# A minibinder against UPF0102 protein H0T73_09090

## The starting interface

The starting design was a 93-residue minibinder that laid a short strand and two helices against the UPF0102 protein H0T73_09090 from Chloroflexota. All structures here were predicted, and every verdict on binding was computed from them rather than measured.

Target sequence, possibly one domain of the protein: MGRRDLHARGNRGELWAARALRAAGYRILARRWRIPGGEIDLIAEDGDGYAFVEVKTRQDHRFGSPEAAVGRRKLARLHRAAEQWLADEVGDAPVAWRVDVVAVEMDAHQGALPRRITIFRYFEV

Starting binder: MKVEEIINNFNEEFIDKLLRIEADYVAKLIVDEAKEISKNLEELKKNLEKLFEEVFPERVKHMGLPPKLKKKFERLLKKAFEKYAEEALKEAQ

Modelled complex:
Amino acid sequence: MGRRDLHARGNRGELWAARALRAAGYRILARRWRIPGGEIDLIAEDGDGYAFVEVKTRQDHRFGSPEAAVGRRKLARLHRAAEQWLADEVGDAPVAWRVDVVAVEMDAHQGALPRRITIFRYFEV
Amino acid sequence: MKVEEIINNFNEEFIDKLLRIEADYVAKLIVDEAKEISKNLEELKKNLEKLFEEVFPERVKHMGLPPKLKKKFERLLKKAFEKYAEEALKEAQ
């Protein structure tokens, strides 16, 4: 994670997701990793392998789960980016990897902590 | 399909753990950067101080914590930094 992470950059939901993942034992490897046609919010690893993480942030109190907004098209774009990242950083060796979703329910008040953070491991549509 | 919820609410116990883990993480970032850019012990001492002074207020502010938790995070970060800085200085001797 090197020098880029030294100065805490990014949106609040993404940063809170990263903090929660670290507290849950993940090591964050990259943030906002992009290719043409794909993007990954966070790339991490834990004892089970690599996790490619989609962060969903909600600031209002409407019913409905934030994780329910991850659709097939978005998962396809995430999978494309994940495969490229693995090729770039790991090569052709088979490694365990998955998609996780972190749902961050923010409070509308400035300076307030998130209301709830939930990590959904092995997320599939 | 396998779905596993790890954190379902943002309670006091989890916040305490998160602050300790985050303070440790930030302290390691600062010390690791100081080690990376320093060629010798004298530079390491200087860069540890410089980077801490630069990064500490920014990281505390960016956390966006209520006052009581802000003070706790500041204390945890200072303690973690002192620990890792001392270790780095011993290694550089």

The binder's N-terminal segment ran along a target strand, with backbone hydrogen bonds from its Glu4 and Ile6 to target Arg121 and Ile119. Binder Phe10 lay against target Trp16, Leu113, Pro114 and Ile117. The first helix crossed the target helix bearing Arg19, Arg22 and Ala23, and both binder helices reached the target's Asp5 to Ala8 stretch.

Each mutant was made from, and compared with, the best design so far, called the reference. Changes always refer to binder positions.

## The strand and its flanking contacts

The first mutant was M1K + N8W + P66Y. Binder Met1 had rested on target Glu124, Asn8 in the strand had grazed Arg116 and Ile117, and Pro66 in a loop had met Leu113. The combination was predicted to weaken binding. Trp8 packed on target Ala24 and Ile117 and formed a backbone hydrogen bond with the latter, Tyr66 stayed on Leu113, and Lys1 only brushed the target's C-terminus. These contacts did not readily explain the decline.

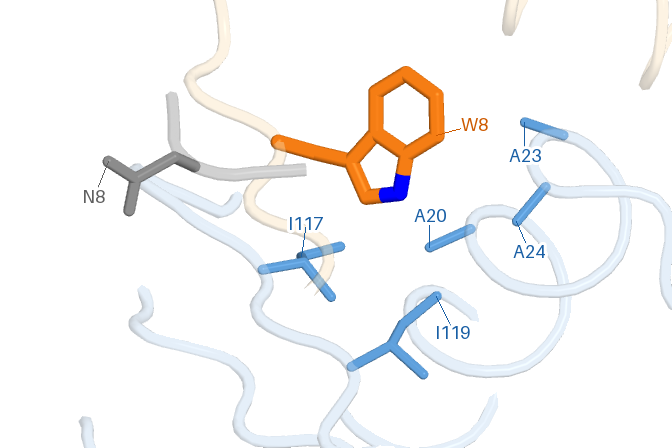
N8W near target Ala24, Ile117 and Ile119, with the old binder laid onto the new pose; in close-ups the old side chain is gray, the new one orange and target residues blue. Only one of the repeated predictions is pictured each time, with dashes for its possible hydrogen bonds; the description keeps to bonds found in a majority of the models.

In V3A + E58D + M63L, loop residue Val3 had touched target Phe120. In the second helix, Glu58 had packed against and hydrogen-bonded to target His7, and Met63 had lain on Arg19. A large destabilization of the complex was predicted. Ala3 still met Phe120 and Leu63 added Trp16, but Asp58 bonded to the Ala8 backbone instead of His7, which binder Glu54 now engaged. Binder Lys17 lost its bond to target Ala23, and binder Arg59 approached target Arg31. The shorter acid may have rearranged this polar patch, although its effect was not isolated.

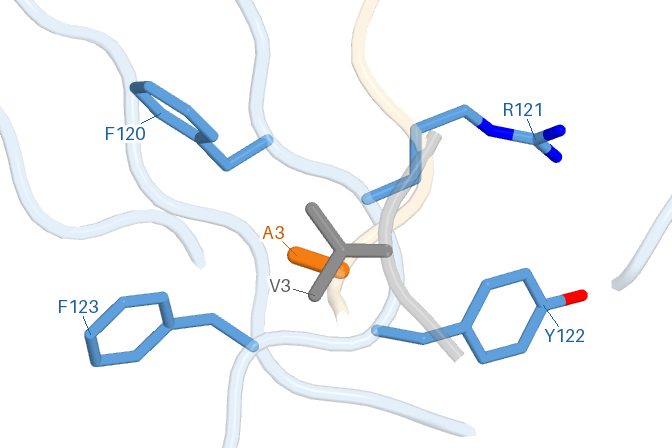
V3A beside target Phe120, Arg121, Tyr122 and Phe123.

N9D altered a strand asparagine that had made only glancing contact with target Arg116. This change was predicted to strengthen binding, and the mutant became the reference. Asp9 formed a salt bridge with Arg116, while binder Glu54 gained a hydrogen bond to target His7. Aspartate is nearly the same size as asparagine, so it probably supplied a complementary charge without crowding the strand.

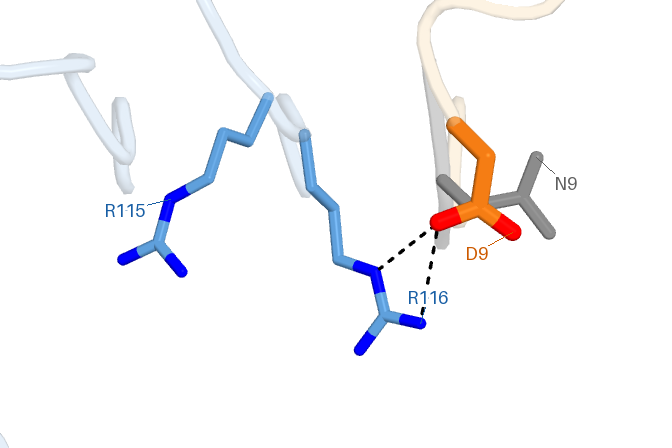
N9D next to target Arg115 and Arg116.

## The helical face and the adjoining strand

M1H + L29H + L51I replaced Met1, on target Glu124, and two helical leucines: Leu29 had covered target Asp5 and Leu6, and Leu51 had just reached Leu6. Binding was predicted to weaken greatly. His1 found no lasting partner, His29 retained only Leu6, and Ile51 skimmed Arg3. Binder Glu33 left target Leu6, and binder Arg59 and His62 no longer packed on Ala8. A more polar residue against Leu6 may have loosened the whole patch.

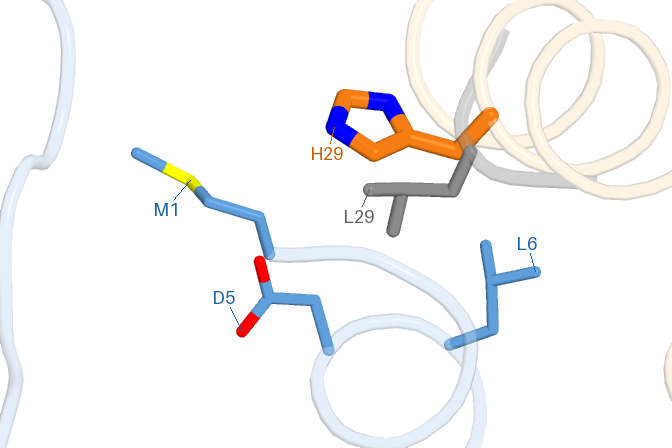
L29H with target Met1, Asp5 and Leu6.

Next came E5K + N8S + L18M. Binder Glu5 had lain on target Phe120, near the like-charged Glu67. Asn8 in this reference made two hydrogen bonds to the target's Ile117 backbone, and Leu18 in the first helix sat on Trp16 and Arg19. The mutant was predicted to destabilize the complex. Lys5 removed the like-charge pairing and Met18 kept both partners, but Ser8 preserved only the backbone-to-backbone bond. The missing side-chain bond was one plausible cost.

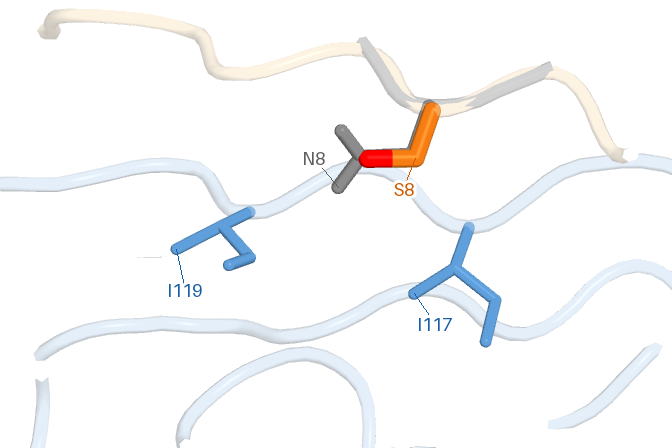
N8S alongside target Ile117 and Ile119.

F14L + E58L + R59N involved both helices. Binder Phe14 had by now only a faint contact with target Ala23, Glu58 bonded to His7, and Arg59 bonded to the backbone of Asp5 and Leu6 while resting on Ala8. The prediction was for much weaker binding, and no reliable bound arrangement emerged. Leucine has no side-chain hydrogen bonds to offer and asparagine lacks arginine's reach, so the second helix may have lost its polar anchors.

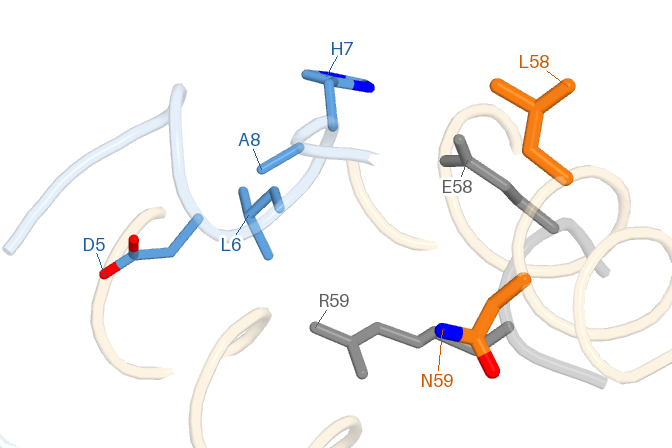
R59N and E58L by target Asp5, Leu6, His7 and Ala8.

I15V + L18I + L51I exchanged one aliphatic residue for another at each site. Binder Ile15 had touched target Leu113, Leu18 had spanned Trp16 and Arg19, and Leu51 had grazed Leu6. Together the changes were predicted to weaken binding. Ile51 packed more fully on Leu6, but Val15 lost its contact and Ile18 kept only Arg19. Binder Glu54 also lost its bond to target His7. Shortening one side chain and moving the branch of another probably left the nonpolar surface less well covered.

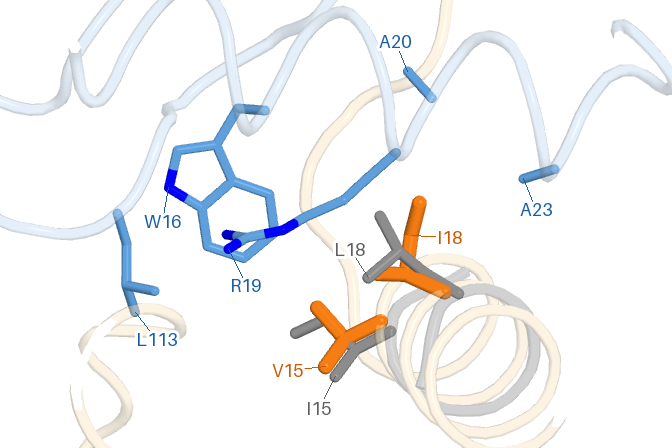
L18I and I15V among target Trp16, Arg19, Ala20, Ala23 and Leu113.

## The binder's N-terminal segment and its neighbors

M1H + E4N + E5I altered the start of the chain. Binder Met1 had contacted target Glu124. Glu4 had made a backbone bond and a salt bridge with Arg121 and touched Tyr122, while Glu5 lay on Phe120 near Glu67. This mutant was predicted to stabilize the complex and became the reference, carrying Asp9 with it. His1 had no stable contact, and Asn4 kept the backbone bond without the salt bridge. Ile5 packed on Phe120, and binder Val3 gained a hydrogen bond to target Arg121. Isoleucine suits both a strand and an aromatic neighbor, and it removed a likely repulsion, but the gain could be assigned only to the three changes together.

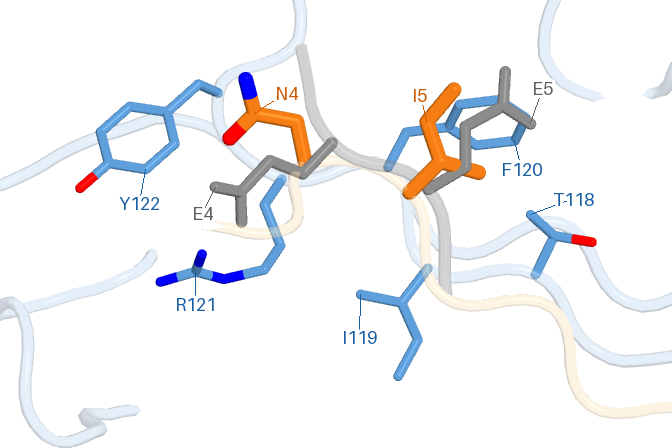
E4N and E5I along target Thr118 to Tyr122.

I6G removed the side chain of a strand residue that had packed on target Ile119 and paired with its backbone. Binding was predicted to weaken sharply. Gly6 only skimmed Arg116 and Ile117, binder Val3 and Asn4 lost their bonds to target Arg121, and binder Ile5 left target Phe120. Since one change disturbed this whole segment, Ile6 probably held it in register through both its packing and its preference for strand geometry.

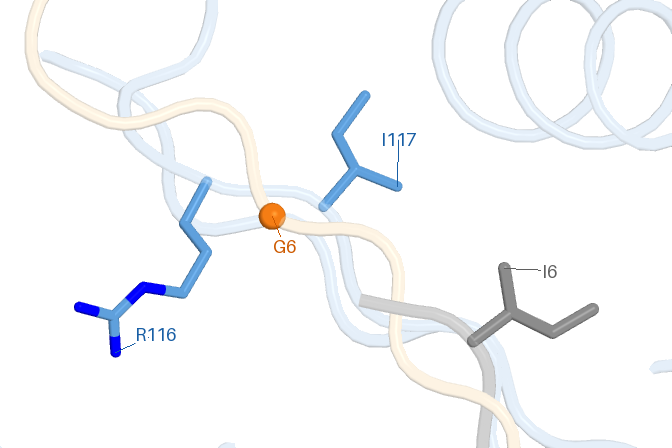
I6G near target Arg116 and Ile117, with the old binder laid onto the new pose.

D9V + E22F + E33L made three acids nonpolar. Binder Asp9 had paired with target Arg116; in the first helix, Glu22 had bridged Arg19 and Arg22, and Glu33 had touched Leu6. The complex was predicted to be strongly destabilized, with no trustworthy placement of the binder. Removing the partners of three target arginines at once was a likely cause.

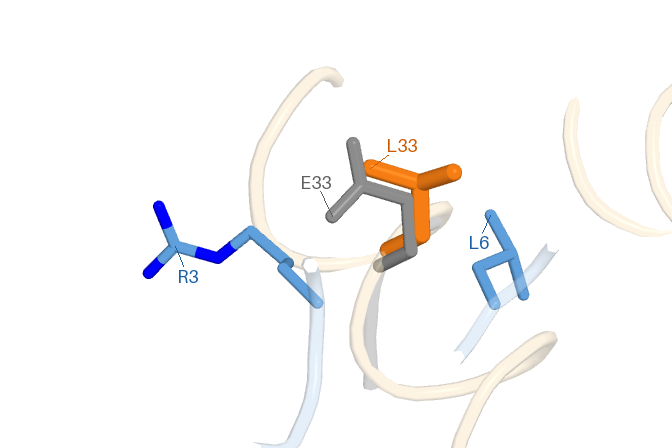
E33L near target Arg3 and Leu6, with the mutant laid onto the earlier design's pose.

In D9W + L29S + M63W, the outgoing residues were Asp9, paired with target Arg116, Leu29, on Asp5 and Leu6, and Met63, on Arg19. A large loss of binding was predicted. Trp9 spread over target Trp16 and Leu113 to Arg115, and Trp63 met Trp16 and Arg19, but the salt bridge was gone and Ser29 scarcely reached Leu6. The strand also slipped: binder Lys2 now paired with target Arg121, and Ile5 with Ile119. The added aromatic surface apparently could not offset these disruptions.

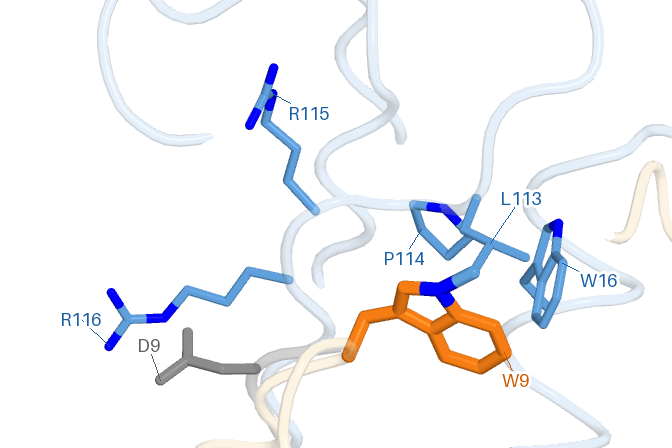
D9W with target Trp16 and Leu113 to Arg116.

V3L lengthened a loop residue that had made a backbone hydrogen bond to target Arg121. Predicted binding was essentially unchanged, and the reference was retained. Leu3 touched Arg121 only lightly, which suggested that the earlier bond contributed little.

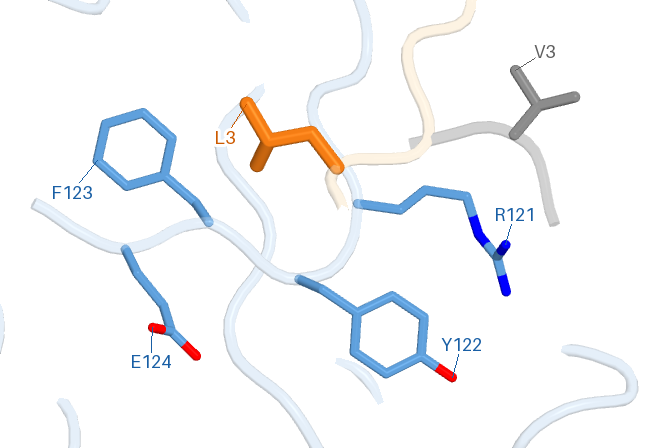
V3L beside target Arg121 to Glu124, with the old binder laid onto the new pose.

## Around target Trp16, Arg19 and Arg22

F10H + I21Y + E22K changed the loop after the strand and the first helix. Binder Phe10 had nestled against target Trp16, Pro114, Arg115 and Ile117, with a backbone bond to Arg115. Ile21 had packed on Arg22 and Ala23, and Glu22 had bridged Arg19 and Arg22. The mutant was predicted to weaken binding severely, and its position on the target was uncertain. Lysine would face two positive charges, and histidine would bring polarity into a largely nonpolar site; either could have contributed.

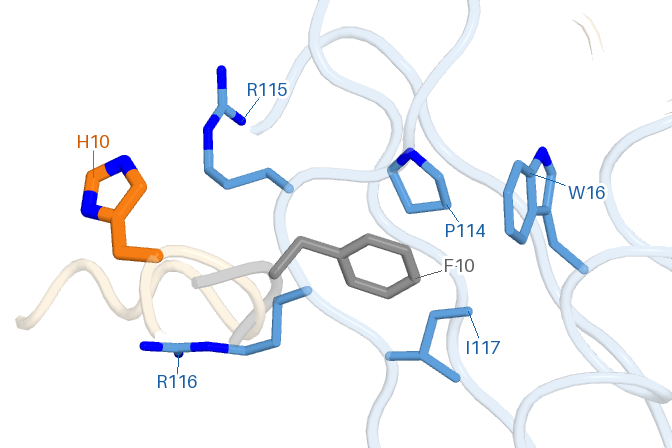
F10H among target Trp16 and Pro114 to Ile117, with the mutant laid onto the earlier design's pose.

N4E + Y25R + M63E introduced three charges. Binder Asn4 had paired with the backbone of target Arg121, Tyr25 had rested on Arg22, and Met63 on Arg19. These changes were predicted to destabilize the complex greatly. Glu4 regained its salt bridge and Glu63 formed one with Arg19, but Arg25 sat close to target Arg22 and Arg31. Binder Glu22 also stopped packing on Arg19, and Lys17 lost its bond to target Ala23. Repulsion and disturbed helix packing may have outweighed the new charge pairs.

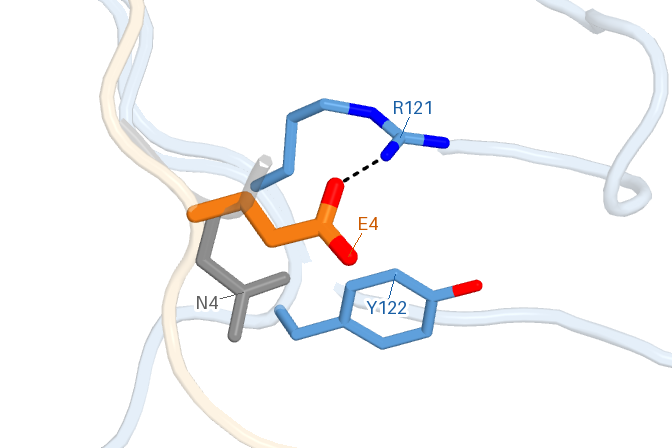
N4E next to target Arg121 and Tyr122.

F10Y + I21L + E22I replaced Phe10 at the target's Trp16 site, Ile21 on Arg22 and Ala23, and Glu22 between the two arginines. Far weaker binding was predicted, without a dependable model of the complex. The first two changes were chemically modest, making the lost acid a natural suspect, though the tyrosine hydroxyl might also have fitted poorly.

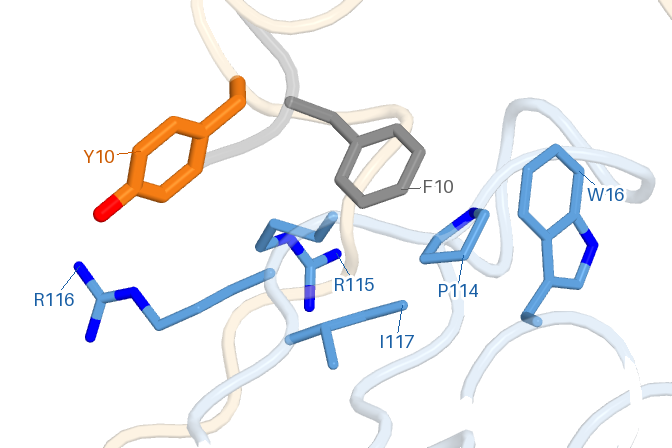
F10Y among target Trp16 and Pro114 to Ile117, with the mutant laid onto the earlier design's pose.

E22P + E33L + E36L lay wholly in the first helix. Binder Glu22 had engaged target Arg19 and Arg22, Glu33 had touched Leu6, and Glu36 had no persistent partner. Here the prediction was a large destabilization, and the binder could not be placed with confidence. Proline removed the charge and would also be expected to disrupt the helix.

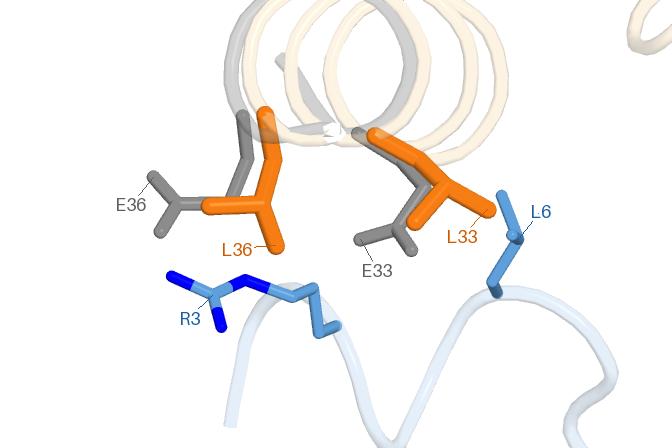
E33L and E36L with target Arg3 and Leu6, the mutant laid onto the earlier design's pose.

## What the target wants from a binder

The best design overall carried M1H + E4N + E5I + N9D. It had a confidently modelled interface and was predicted to bind far more strongly than the starting design.

Final binder: HKVNIIINDFNEEFIDKLLRIEADYVAKLIVDEAKEISKNLEELKKNLEKLFEEVFPERVKHMGLPPKLKKKFERLLKKAFEKYAEEALKEAQ

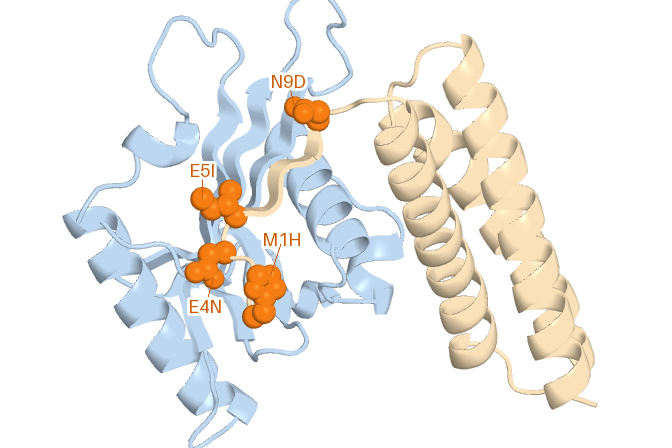
The final complex, with the target pale blue, the binder pale orange and side chains that differ from the start as orange spheres.

The predictions favored a strand paired in register with target Arg115 to Arg121. Single changes gave the clearest evidence: isoleucine rather than glycine at binder position 6, against target Ile119, and a small acid at position 9, facing Arg116. Position 3 accepted valine or leucine. Combined changes supported a nonpolar residue at position 5, on target Phe120, and retention of Asn8 and Phe10 beside Ile117.

On the helices, the predictions favored nonpolar cover from binder Leu18, Ile21 and Leu29 over target Trp16, Ala23 and Leu6, with the long polar side chains of binder Glu58 and Arg59 reaching the target's Asp5 to Ala8 stretch. They also favored an acid at position 22, facing target Arg19 and Arg22. Every mutant that replaced Glu22 lacked a reliable pose, although it was never changed alone.

The features to avoid, on these predictions, were glycine within the strand, positive charge facing the target's arginines, and trimming side chains that covered nonpolar patches. Extra tryptophans and salt bridges did not rescue mutants that disturbed the existing fit.